# Reading nanobody mutants against an ABC transporter substrate-binding protein

The target is an ABC transporter substrate-binding protein from the Acinetobacter calcoaceticus/baumannii complex.

Target sequence: AWESAICVNKVELEKRKLPIPKTWEVLTNPNYKNLIVMPNPASSGTGYLDVTAWMQIWGEKQAWDYMQALDQNISQYPHSGSKPCKRAAQGEIPIGISFGYPA

Starting nanobody, numbered sequentially along the chain: EVQLVESGGGLVQPGGSLRLSCTTSTSLSSIDVLGWYRQAPGKQRELVASIKTDGTTNYADSMKGRFTISRDNARNTVFLEMNNLTTEDTAVYYCNAILQRGPLTLSFYWGQGTQVTVSS

The predicted pose of the binder on its target:
């Protein structure tokens, strides 16, 4: 099995007085502007799989609308599926999106 | 844990039709979203169609009108009917299941794939 998950640094969110996200959908809230890191969909297999999963769940139009809104909140698109959650754990950003096999 | 087994692939001439099947190891009603993907040589795996428990379907724009996803809950089977096939449809077709394991976690299960080859 493969998994995609949202990783949060609760301390970094608290410093900014922001709520902990409880769903995938709330990541488009503009309160999170520049506070999310995710793998690059164009150059990362894991970033691409996140996009296809959203298409599978919501359909193409809704998934593209979601990605367009989410893009405004993304600060970086690294080429690694594991880097976003590592950066969140290190306190570099409060929210990371990861993809991989469960531990 | 969900196991997925695809069948129904093969060689077909342009303009032909095929019906792919995917049998799941669990009840289809326990899976949040089922889908078909395909991967042509040298390309990334792309979504073809999906179907939810409530019967809602989604199709990639490029497949619109030619492909139909359906499900048979009694047989734990999801189908992909493919019509008017062209050589551009040549690919390995994969069945997929998405389960939401928690509010922030999605689990993905894949079958082994079935080859579809469209050639004169």
């Amino acid at each position: 099995a493969w998994e995609s998950a949202i990783c949060v640094n609760k301390v970094e969110l608290e410093k900014r007085k922001l709520p902990i996200p409880k769903t995938w959908e709330v990541l488009t809230n503009p309160n999170y502007k520049n506070l999310i890191v995710m793998p690059n969909p164009a150059s990362s297999g894991t970033g691409y799989l996140d996009v296809t999963a959203w298409m599978q769940i919501w359909g193409e139009k809704q998934a593209w609308d979601y990605m367009q809104a989410l893009d405004q909140n993304i600060s970086q698109y690294p080429h690694s599926g594991s880097k976003p959650c590592k950066r969140a754990a290190q306190g570099e950003i409060p929210i990371g999106i990861s993809f991989g096999y469960p531990a | 844990e969900v196991q997925l087994v695809e069948s129904g692939g093969g060689l077909v001439q342009p303009g032909g039709s095929l019906r792919l099947s995917c049998t799941t190891s669990t009840s289809l009603s326990s899976i949040d979203v089922l889908g078909w993907y395909r991967q042509a040589p040298g390309k990334q795996r792309e979504l073809v169609a999906s179907i939810k428990t409530d019967g809602t379907t989604n199709y990639a724009d490029s497949m619109k009108g030619r492909f139909t996803i359906s499900r048979d809950n009694a047989r734990n089977t999801v189908f992909l009917e493919m019509n008017n096939l062209t050589t551009e449809d040549t690919a390995v077709y994969y069945c997929n299941a998405i389960l939401q394991r928690g509010p922030l976690t999605l689990s993905f299960y894949w079958g082994q794939g079935t080859q579809v080859t469209v050639s004169s």

Every structure, and every gain, loss or neutral effect described here, is computed rather than measured.

## S50W and Y59F

Is the S50W/Y59F mutant an improvement over the parent sequence, meaning the best design so far?

Prediction: No, it is a step backward, with no reliable pose. In CDR2, Ser50 rests against the target's Gln56 and hydrogen-bonds to its backbone, while Tyr59 only grazes the target's Glu60. Tryptophan may be too bulky here, though the two effects cannot be separated.

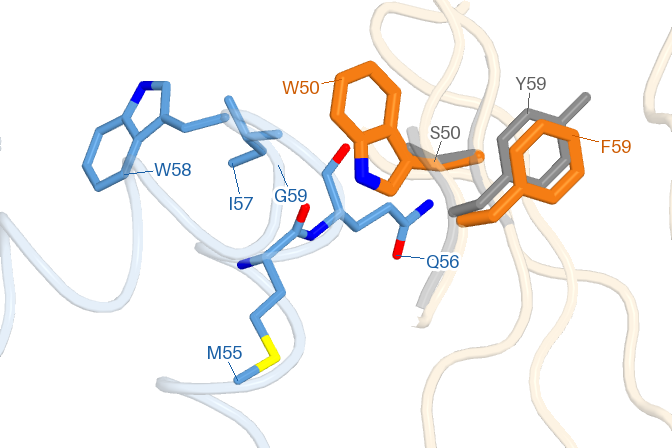
S50W and Y59F overlaid on the parent's pose near target Met55 to Gly59, with old side chains gray, new ones orange and target residues blue. In every panel, a dashed line is a polar contact in that particular model; some don't hold up in repeat predictions, and the text doesn't count them.

## N58L and L106R

Might the N58L/L106R mutant be expected to bind more poorly?

Prediction: No, it should bind better, and it becomes the parent sequence. Leu58 adds the target's Trp58 to the Gly59 contact that Asn58 makes. In CDR3, Arg106 keeps leucine's backbone pairing with the target's Ser4 and its packing against Trp24 and Ile57, plausibly through its long hydrocarbon stem. Either replacement could supply the gain.

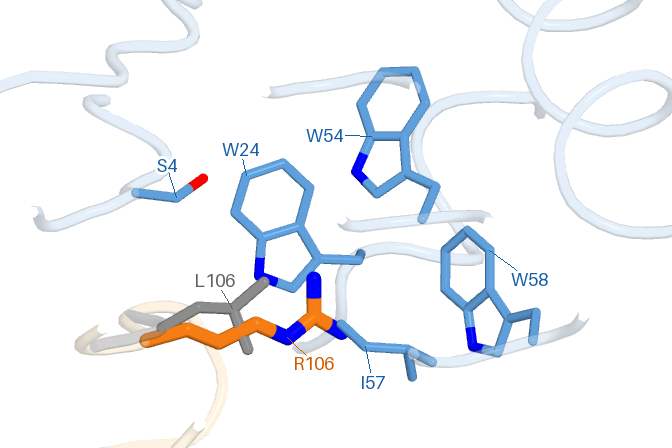
L106R beside target Ser4, Trp24 and Ile57.

## L58Y

Should L58Y take priority when choosing binders to make?

Prediction: There is no particular reason, as modelled binding is about unchanged. Tyrosine gives up the target's Trp58, keeps Gly59 and gains packing and a hydrogen bond with Glu60. The trade seems even, and Leu58 stays.

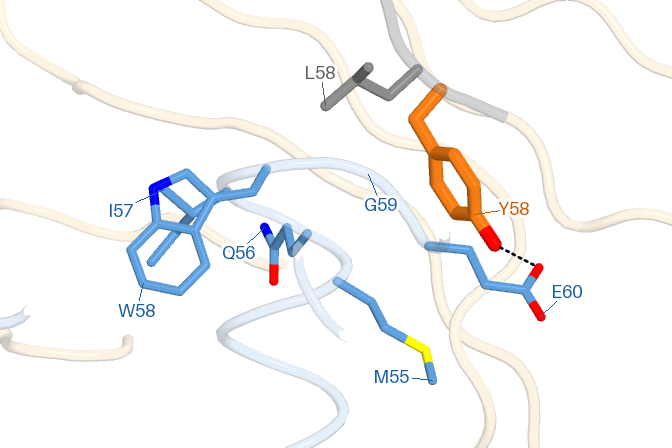
L58Y beside target Trp58, Gly59 and Glu60.

## G35L and L58P

Do G35L and L58P together hurt or help binding?

Prediction: They hurt badly, leaving no dependable pose. Gly35 of CDR1 sits at the edge of contact with the target's Gln56, where leucine may not fit. Proline at binder position 58 could also distort the CDR2 backbone.

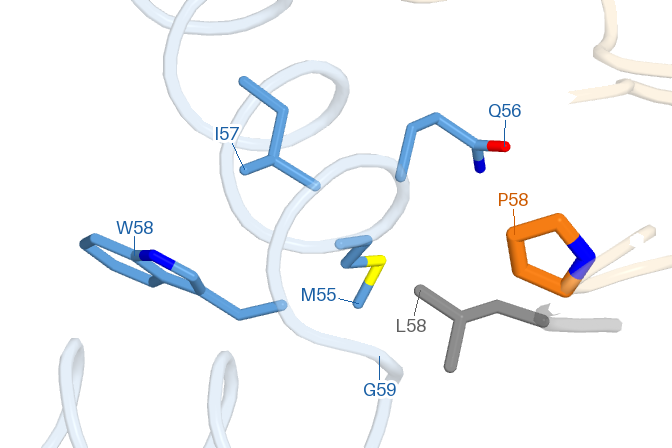
L58P near target Trp58 and Gly59.

## S50R, L58F, I98V and F108Y

Are S50R, L58F, I98V and F108Y together likely to hurt the interaction?

Prediction: Yes, severely, and the complex cannot be modelled with confidence. Three replacements enlarge side chains: Ser50 by the target's Gln56, Leu58 by its Trp58, and Phe108 by its Trp2 and Phe99. The other shortens Ile98, which lies against the target's Gln56 and Ile57. No single cause can be picked out.

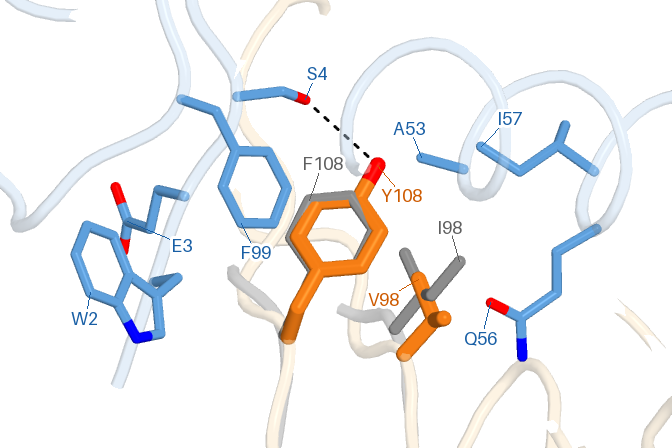
F108Y and I98V among target Trp2, Gln56, Ile57 and Phe99.

## F108H and Y109W

Does the F108H/Y109W mutant improve on the parent sequence?

Prediction: Yes, it is an improvement, and both replacements carry forward. Like phenylalanine, His108 pairs with the backbone of the target's Trp2 and packs against Trp2, Ser4 and Phe99. It trades the target's Ala53 for Glu3 and adds a hydrogen bond to Ser4, so a polar ring may suit this partly polar strand. Trp109 covers the target's Ala1 as tyrosine does, and may share the credit.

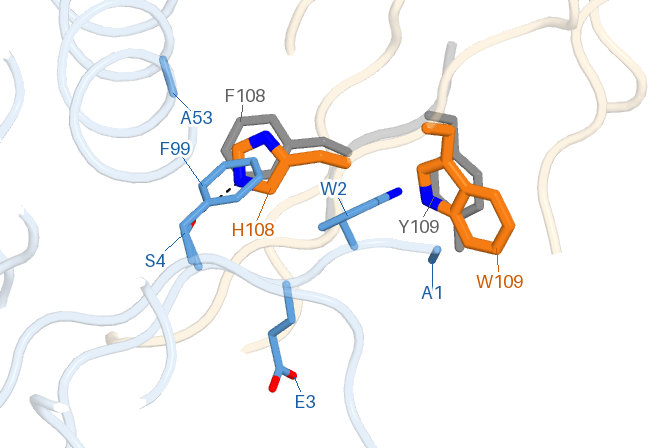
F108H and Y109W beside target Ala1, Trp2, Ser4 and Phe99.

## S50K

Would you expect S50K to weaken binding?

Prediction: Yes, much poorer binding is expected, and no credible pose emerges. This mutant isolates the binder's Ser50, which packs against and hydrogen-bonds to the target's Gln56. A long, charged side chain probably cannot fit so close to the target's helix.

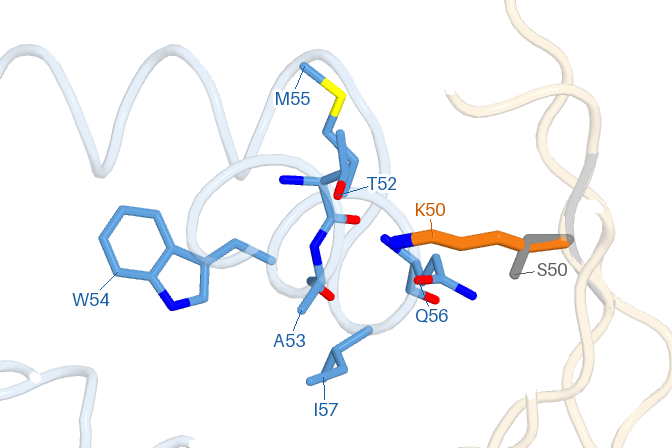
S50K overlaid on the parent's pose, near target Thr52 to Ile57.

## I98V, P103V, L104I and R106K

Should the mutant combining I98V, P103V, L104I and R106K be prioritized?

Prediction: No, predicted binding falls steeply and the pose becomes uncertain. These CDR3 replacements look mild, but three alter residues that pack on the target: Ile98 on Ala53 and Gln56, Leu104 on Ile6, Lys22 and Thr23, and Arg106 on Trp24 and Ile57. Pro103 hardly makes contact. Small changes of shape may add up.

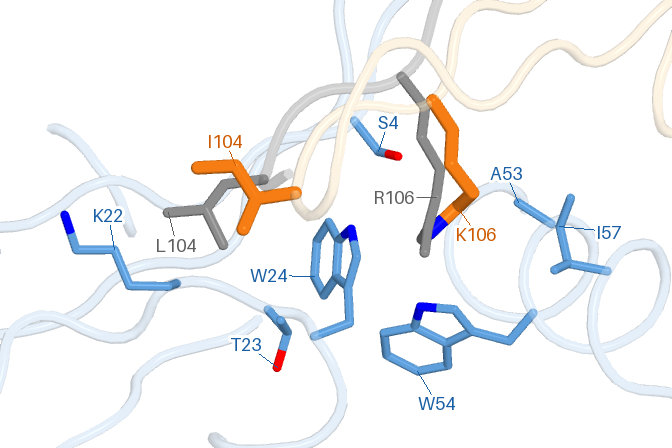
L104I and R106K near target Lys22, Thr23, Trp24 and Ile57.

## V33Q and N96T

Do V33Q and N96T help or hurt?

Prediction: They hurt greatly, and no trustworthy pose remains. Val33 of CDR1 packs against the target's Gln56 and Ile57, and Asn96 of CDR3 hydrogen-bonds to that same Gln56. Glutamine may crowd the first site, or threonine may fall short at the second.

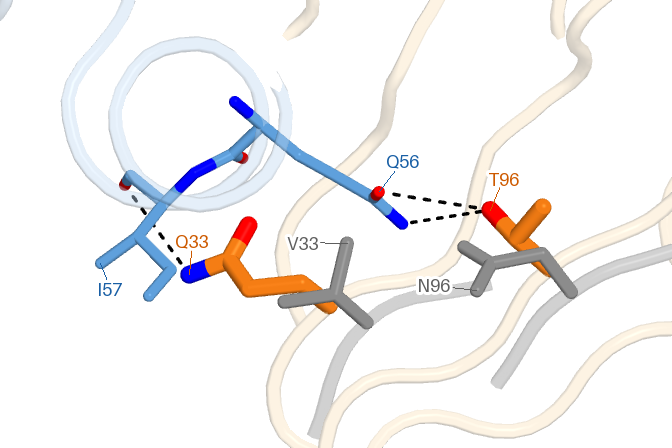
V33Q and N96T beside target Gln56 and Ile57.

## L58S

Could you tell whether L58S is likely to harm the interaction?

Prediction: It should actually help, and Ser58 joins the parent sequence. Leu58 by now rests on the target's Met55, whereas serine only brushes Gly59 and Glu60. Elsewhere, the binder's Arg45 regains a hydrogen bond to the target's Tyr48, Leu47 packs on Met55, and Ser50 bonds to the Gln56 backbone again, though a few other contacts go. The smaller residue may let its neighbors settle against the target.

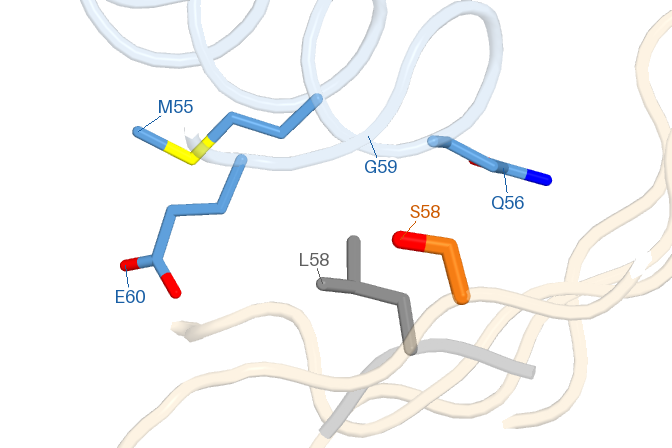
L58S near target Met55, Gly59 and Glu60.

## L34I, Y59R, P103D and T105R

Is the mutant with L34I, Y59R, P103D and T105R better than the parent sequence?

Prediction: Yes, it improves, and all four are kept. Binder positions 34, 59 and 103 scarcely meet the target before or after. Thr105 only packs against the target's Glu3, while Arg105 forms a salt bridge with it and also reaches Ala5. That charge pairing is a plausible explanation, though it is not tested alone. The binder's Asn96 also engages the target's Gln56 more fully.

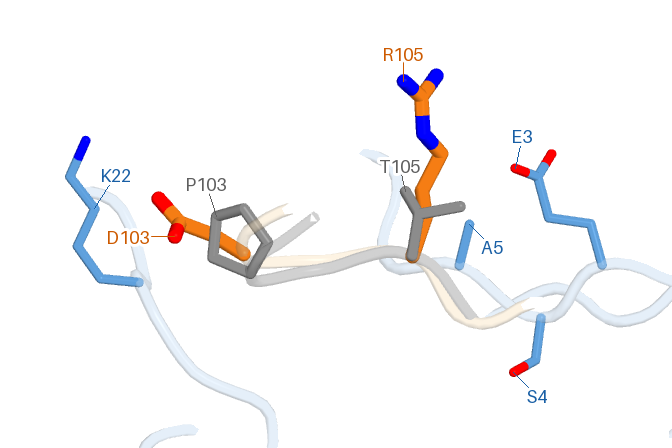
T105R and P103D near target Glu3, Ala5 and Lys22.

## S107N

Might the S107N mutant bind more poorly?

Prediction: Yes, far poorer binding is expected. Ser107 lightly touches the target's Trp2. Asn107 gains a backbone hydrogen bond with the target's Glu3, but the pose shifts, and the framework's Tyr37 and Arg45 lose hydrogen bonds to the target's Thr52 and Tyr48. The local gain seems to come at the expense of the wider fit.

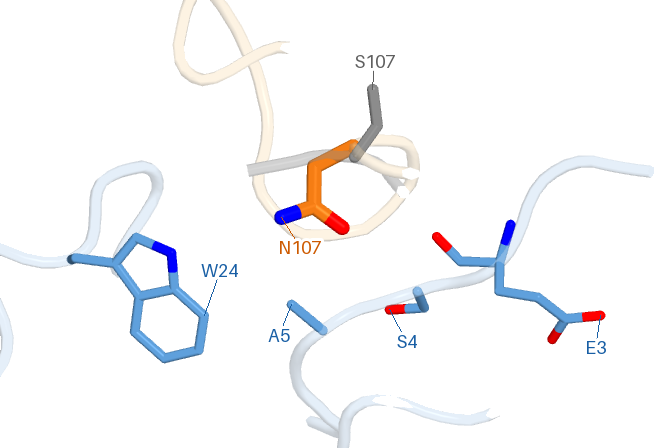
S107N near target Glu3 and Ser4, with the parent overlaid on the mutant's pose.

## R106K and H108F

Does the R106K/H108F mutant deserve priority?

Prediction: No, computed binding drops sharply. Lys106 keeps arginine's contacts with the target's Ser4, Trp24 and Ile57. Phe108 reaches the target's Ala53 but lacks histidine's hydrogen bond to Ser4 and its contact with Phe99. Since earlier parents carry Phe108, these differences hardly explain so large a fall.

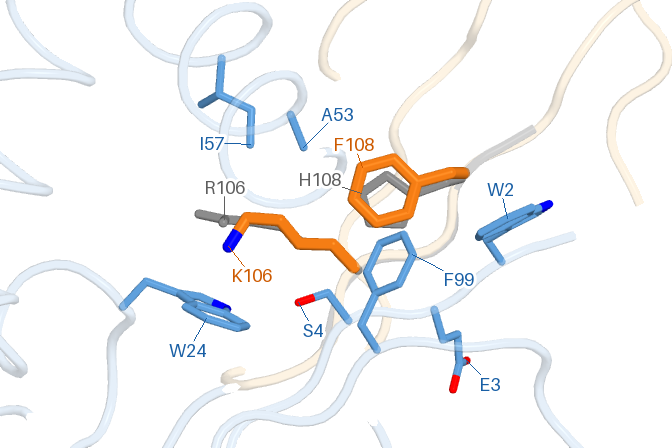
H108F and R106K among target Ser4, Trp24, Ile57 and Phe99.

## L104R and R106A

Is binding hurt or helped by L104R with R106A?

Prediction: It is hurt substantially. Both positions keep their backbone pairing with the target strand. However, Ala106 no longer reaches the target's Trp24 and Ile57, and Arg104 leaves the target's Lys22 and Thr23 for Val8 and Pro21. The lost hydrophobic packing at 106 is a likely contributor.

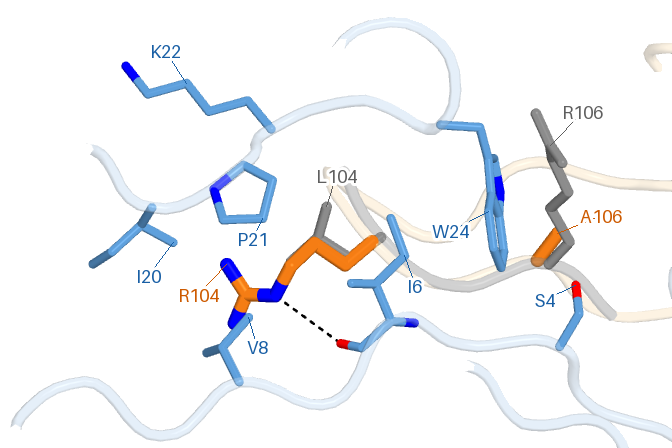
L104R and R106A near target Ile6, Val8, Pro21 and Trp24.

## I98K and H108N

Are I98K and H108N likely to damage the interaction?

Prediction: Yes, heavily, with no convincing pose. Lysine brings a charge to where Ile98 packs against the target's Ala53, Gln56 and Ile57. Asparagine removes the ring that His108 sets against the target's Trp2 and Phe99. Either could be costly.

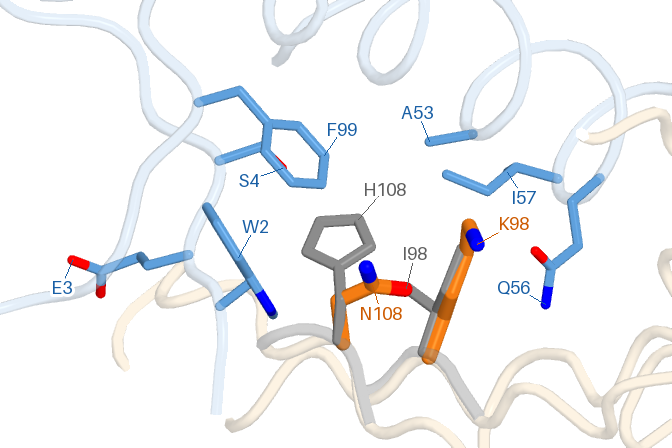
H108N and I98K overlaid on the parent's pose, near target Trp2, Ala53, Ile57 and Phe99.

## L104F and R106T

Is the L104F/R106T mutant an advance on the parent sequence?

Prediction: No, it is a long step backward, and its placement is unresolved. Phenylalanine adds bulk where Leu104 meets the target's Ile6, Lys22 and Thr23. Threonine may be too short to cover the target's Trp24 and Ile57 as leucine and arginine do.

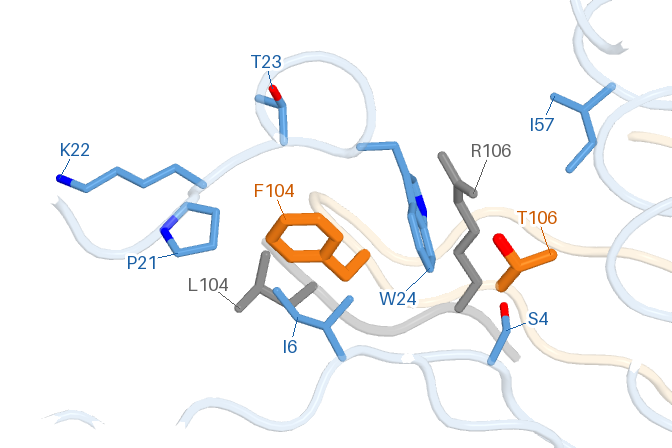
L104F and R106T near target Ile6, Lys22, Trp24 and Ile57.

## S50D and I98V

Should we expect weaker binding from S50D with I98V?

Prediction: Yes, much weaker, without a reliable pose. Aspartate is fairly small, but its charge may be unwelcome where Ser50 bonds to the backbone of the target's Gln56. Valine also trims the side chain that Ile98 lays on the same helix.

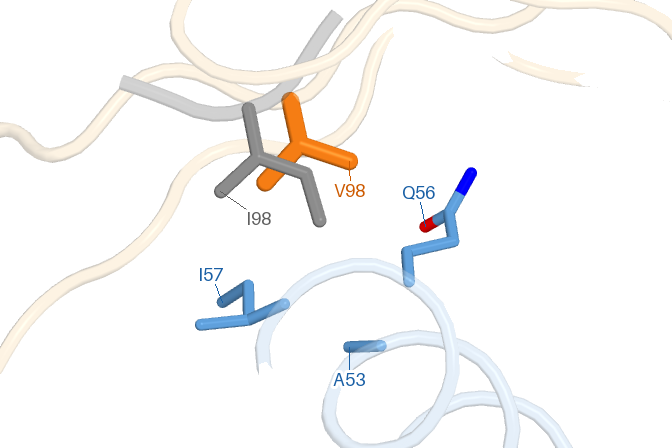
I98V beside target Ala53, Gln56 and Ile57.

## S50W and I98V

Should the S50W/I98V mutant be among the first made?

Prediction: No, predicted binding falls a long way and no firm pose is found. Tryptophan probably crowds the target's Gln56, consistent with every other replacement of Ser50. I98V appears only alongside other changes, so its own cost is unknown.

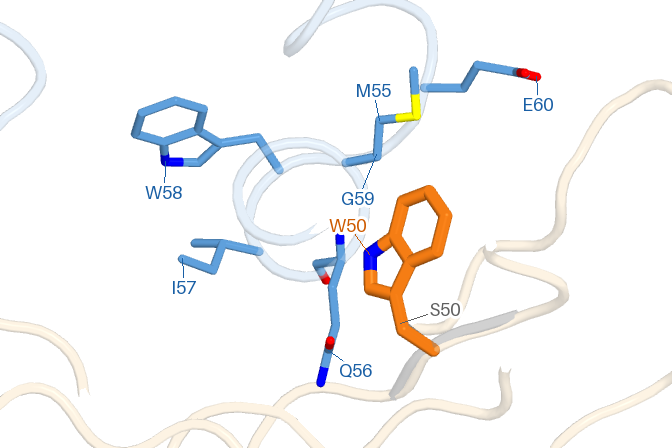
S50W overlaid on the parent's pose, near target Met55 to Glu60.

## L104K

Does L104K hurt or help binding?

Prediction: Neither, so Leu104 stays. Lysine keeps the backbone pairing and packing with the target's Ile6 but loses Lys22 and Thr23, suggesting that those loop contacts are dispensable.

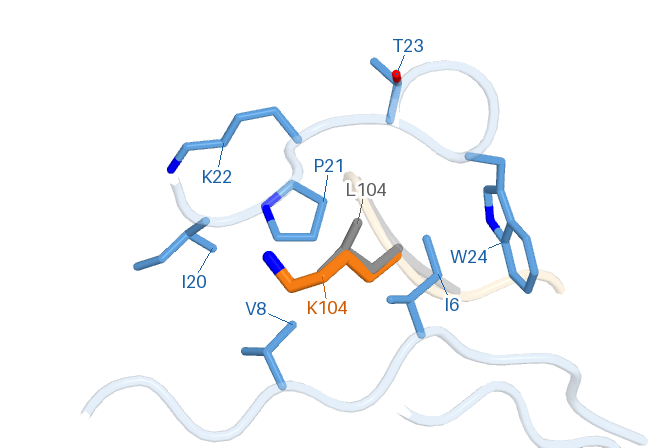
L104K near target Ile6, Lys22 and Thr23.

## What the target wants from a binder

The best design carries L34I, N58S, Y59R, P103D, T105R, L106R, F108H and Y109W. It has a confidently modelled interface and is predicted to bind far better than the start.

Final sequence: EVQLVESGGGLVQPGGSLRLSCTTSTSLSSIDVIGWYRQAPGKQRELVASIKTDGTTSRADSMKGRFTISRDNARNTVFLEMNNLTTEDTAVYYCNAILQRGDLRRSHWWGQGTQVTVSS

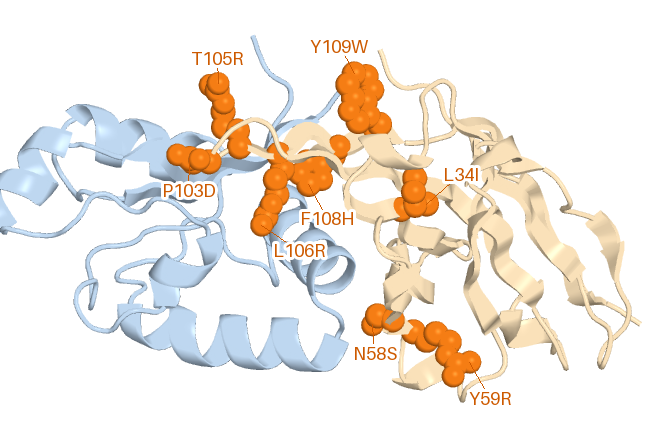
The final complex, with the target pale blue, the binder pale orange and side chains that differ from the start as orange spheres.

The predictions favor a binder that holds two neighboring surfaces. On the target's strand, CDR3 positions 104, 106 and 108 pair backbone to backbone with Ile6, Ser4 and Trp2. The favored side chains are leucine or lysine at 104, arginine at 105 to meet the target's Glu3, arginine at 106 to cover its Trp24 and Ile57, and histidine at 108 to combine ring packing with a hydrogen bond. Serine is preferred to asparagine at 107.

On the target's helix, Gln56 is the hub. The predictions favor keeping it surrounded by the binder's hydrogen-bonding Tyr37, Ser50 and Asn96 and its hydrophobic Val33, Leu47 and Ile98, with a small serine nearby at 58.

They argue against bulk or charge at binder position 50 and, less directly, against short side chains at 106 or disturbing the other residues around the target's Gln56. An extra hydrogen bond is not enough by itself, especially if the rest of the binder shifts.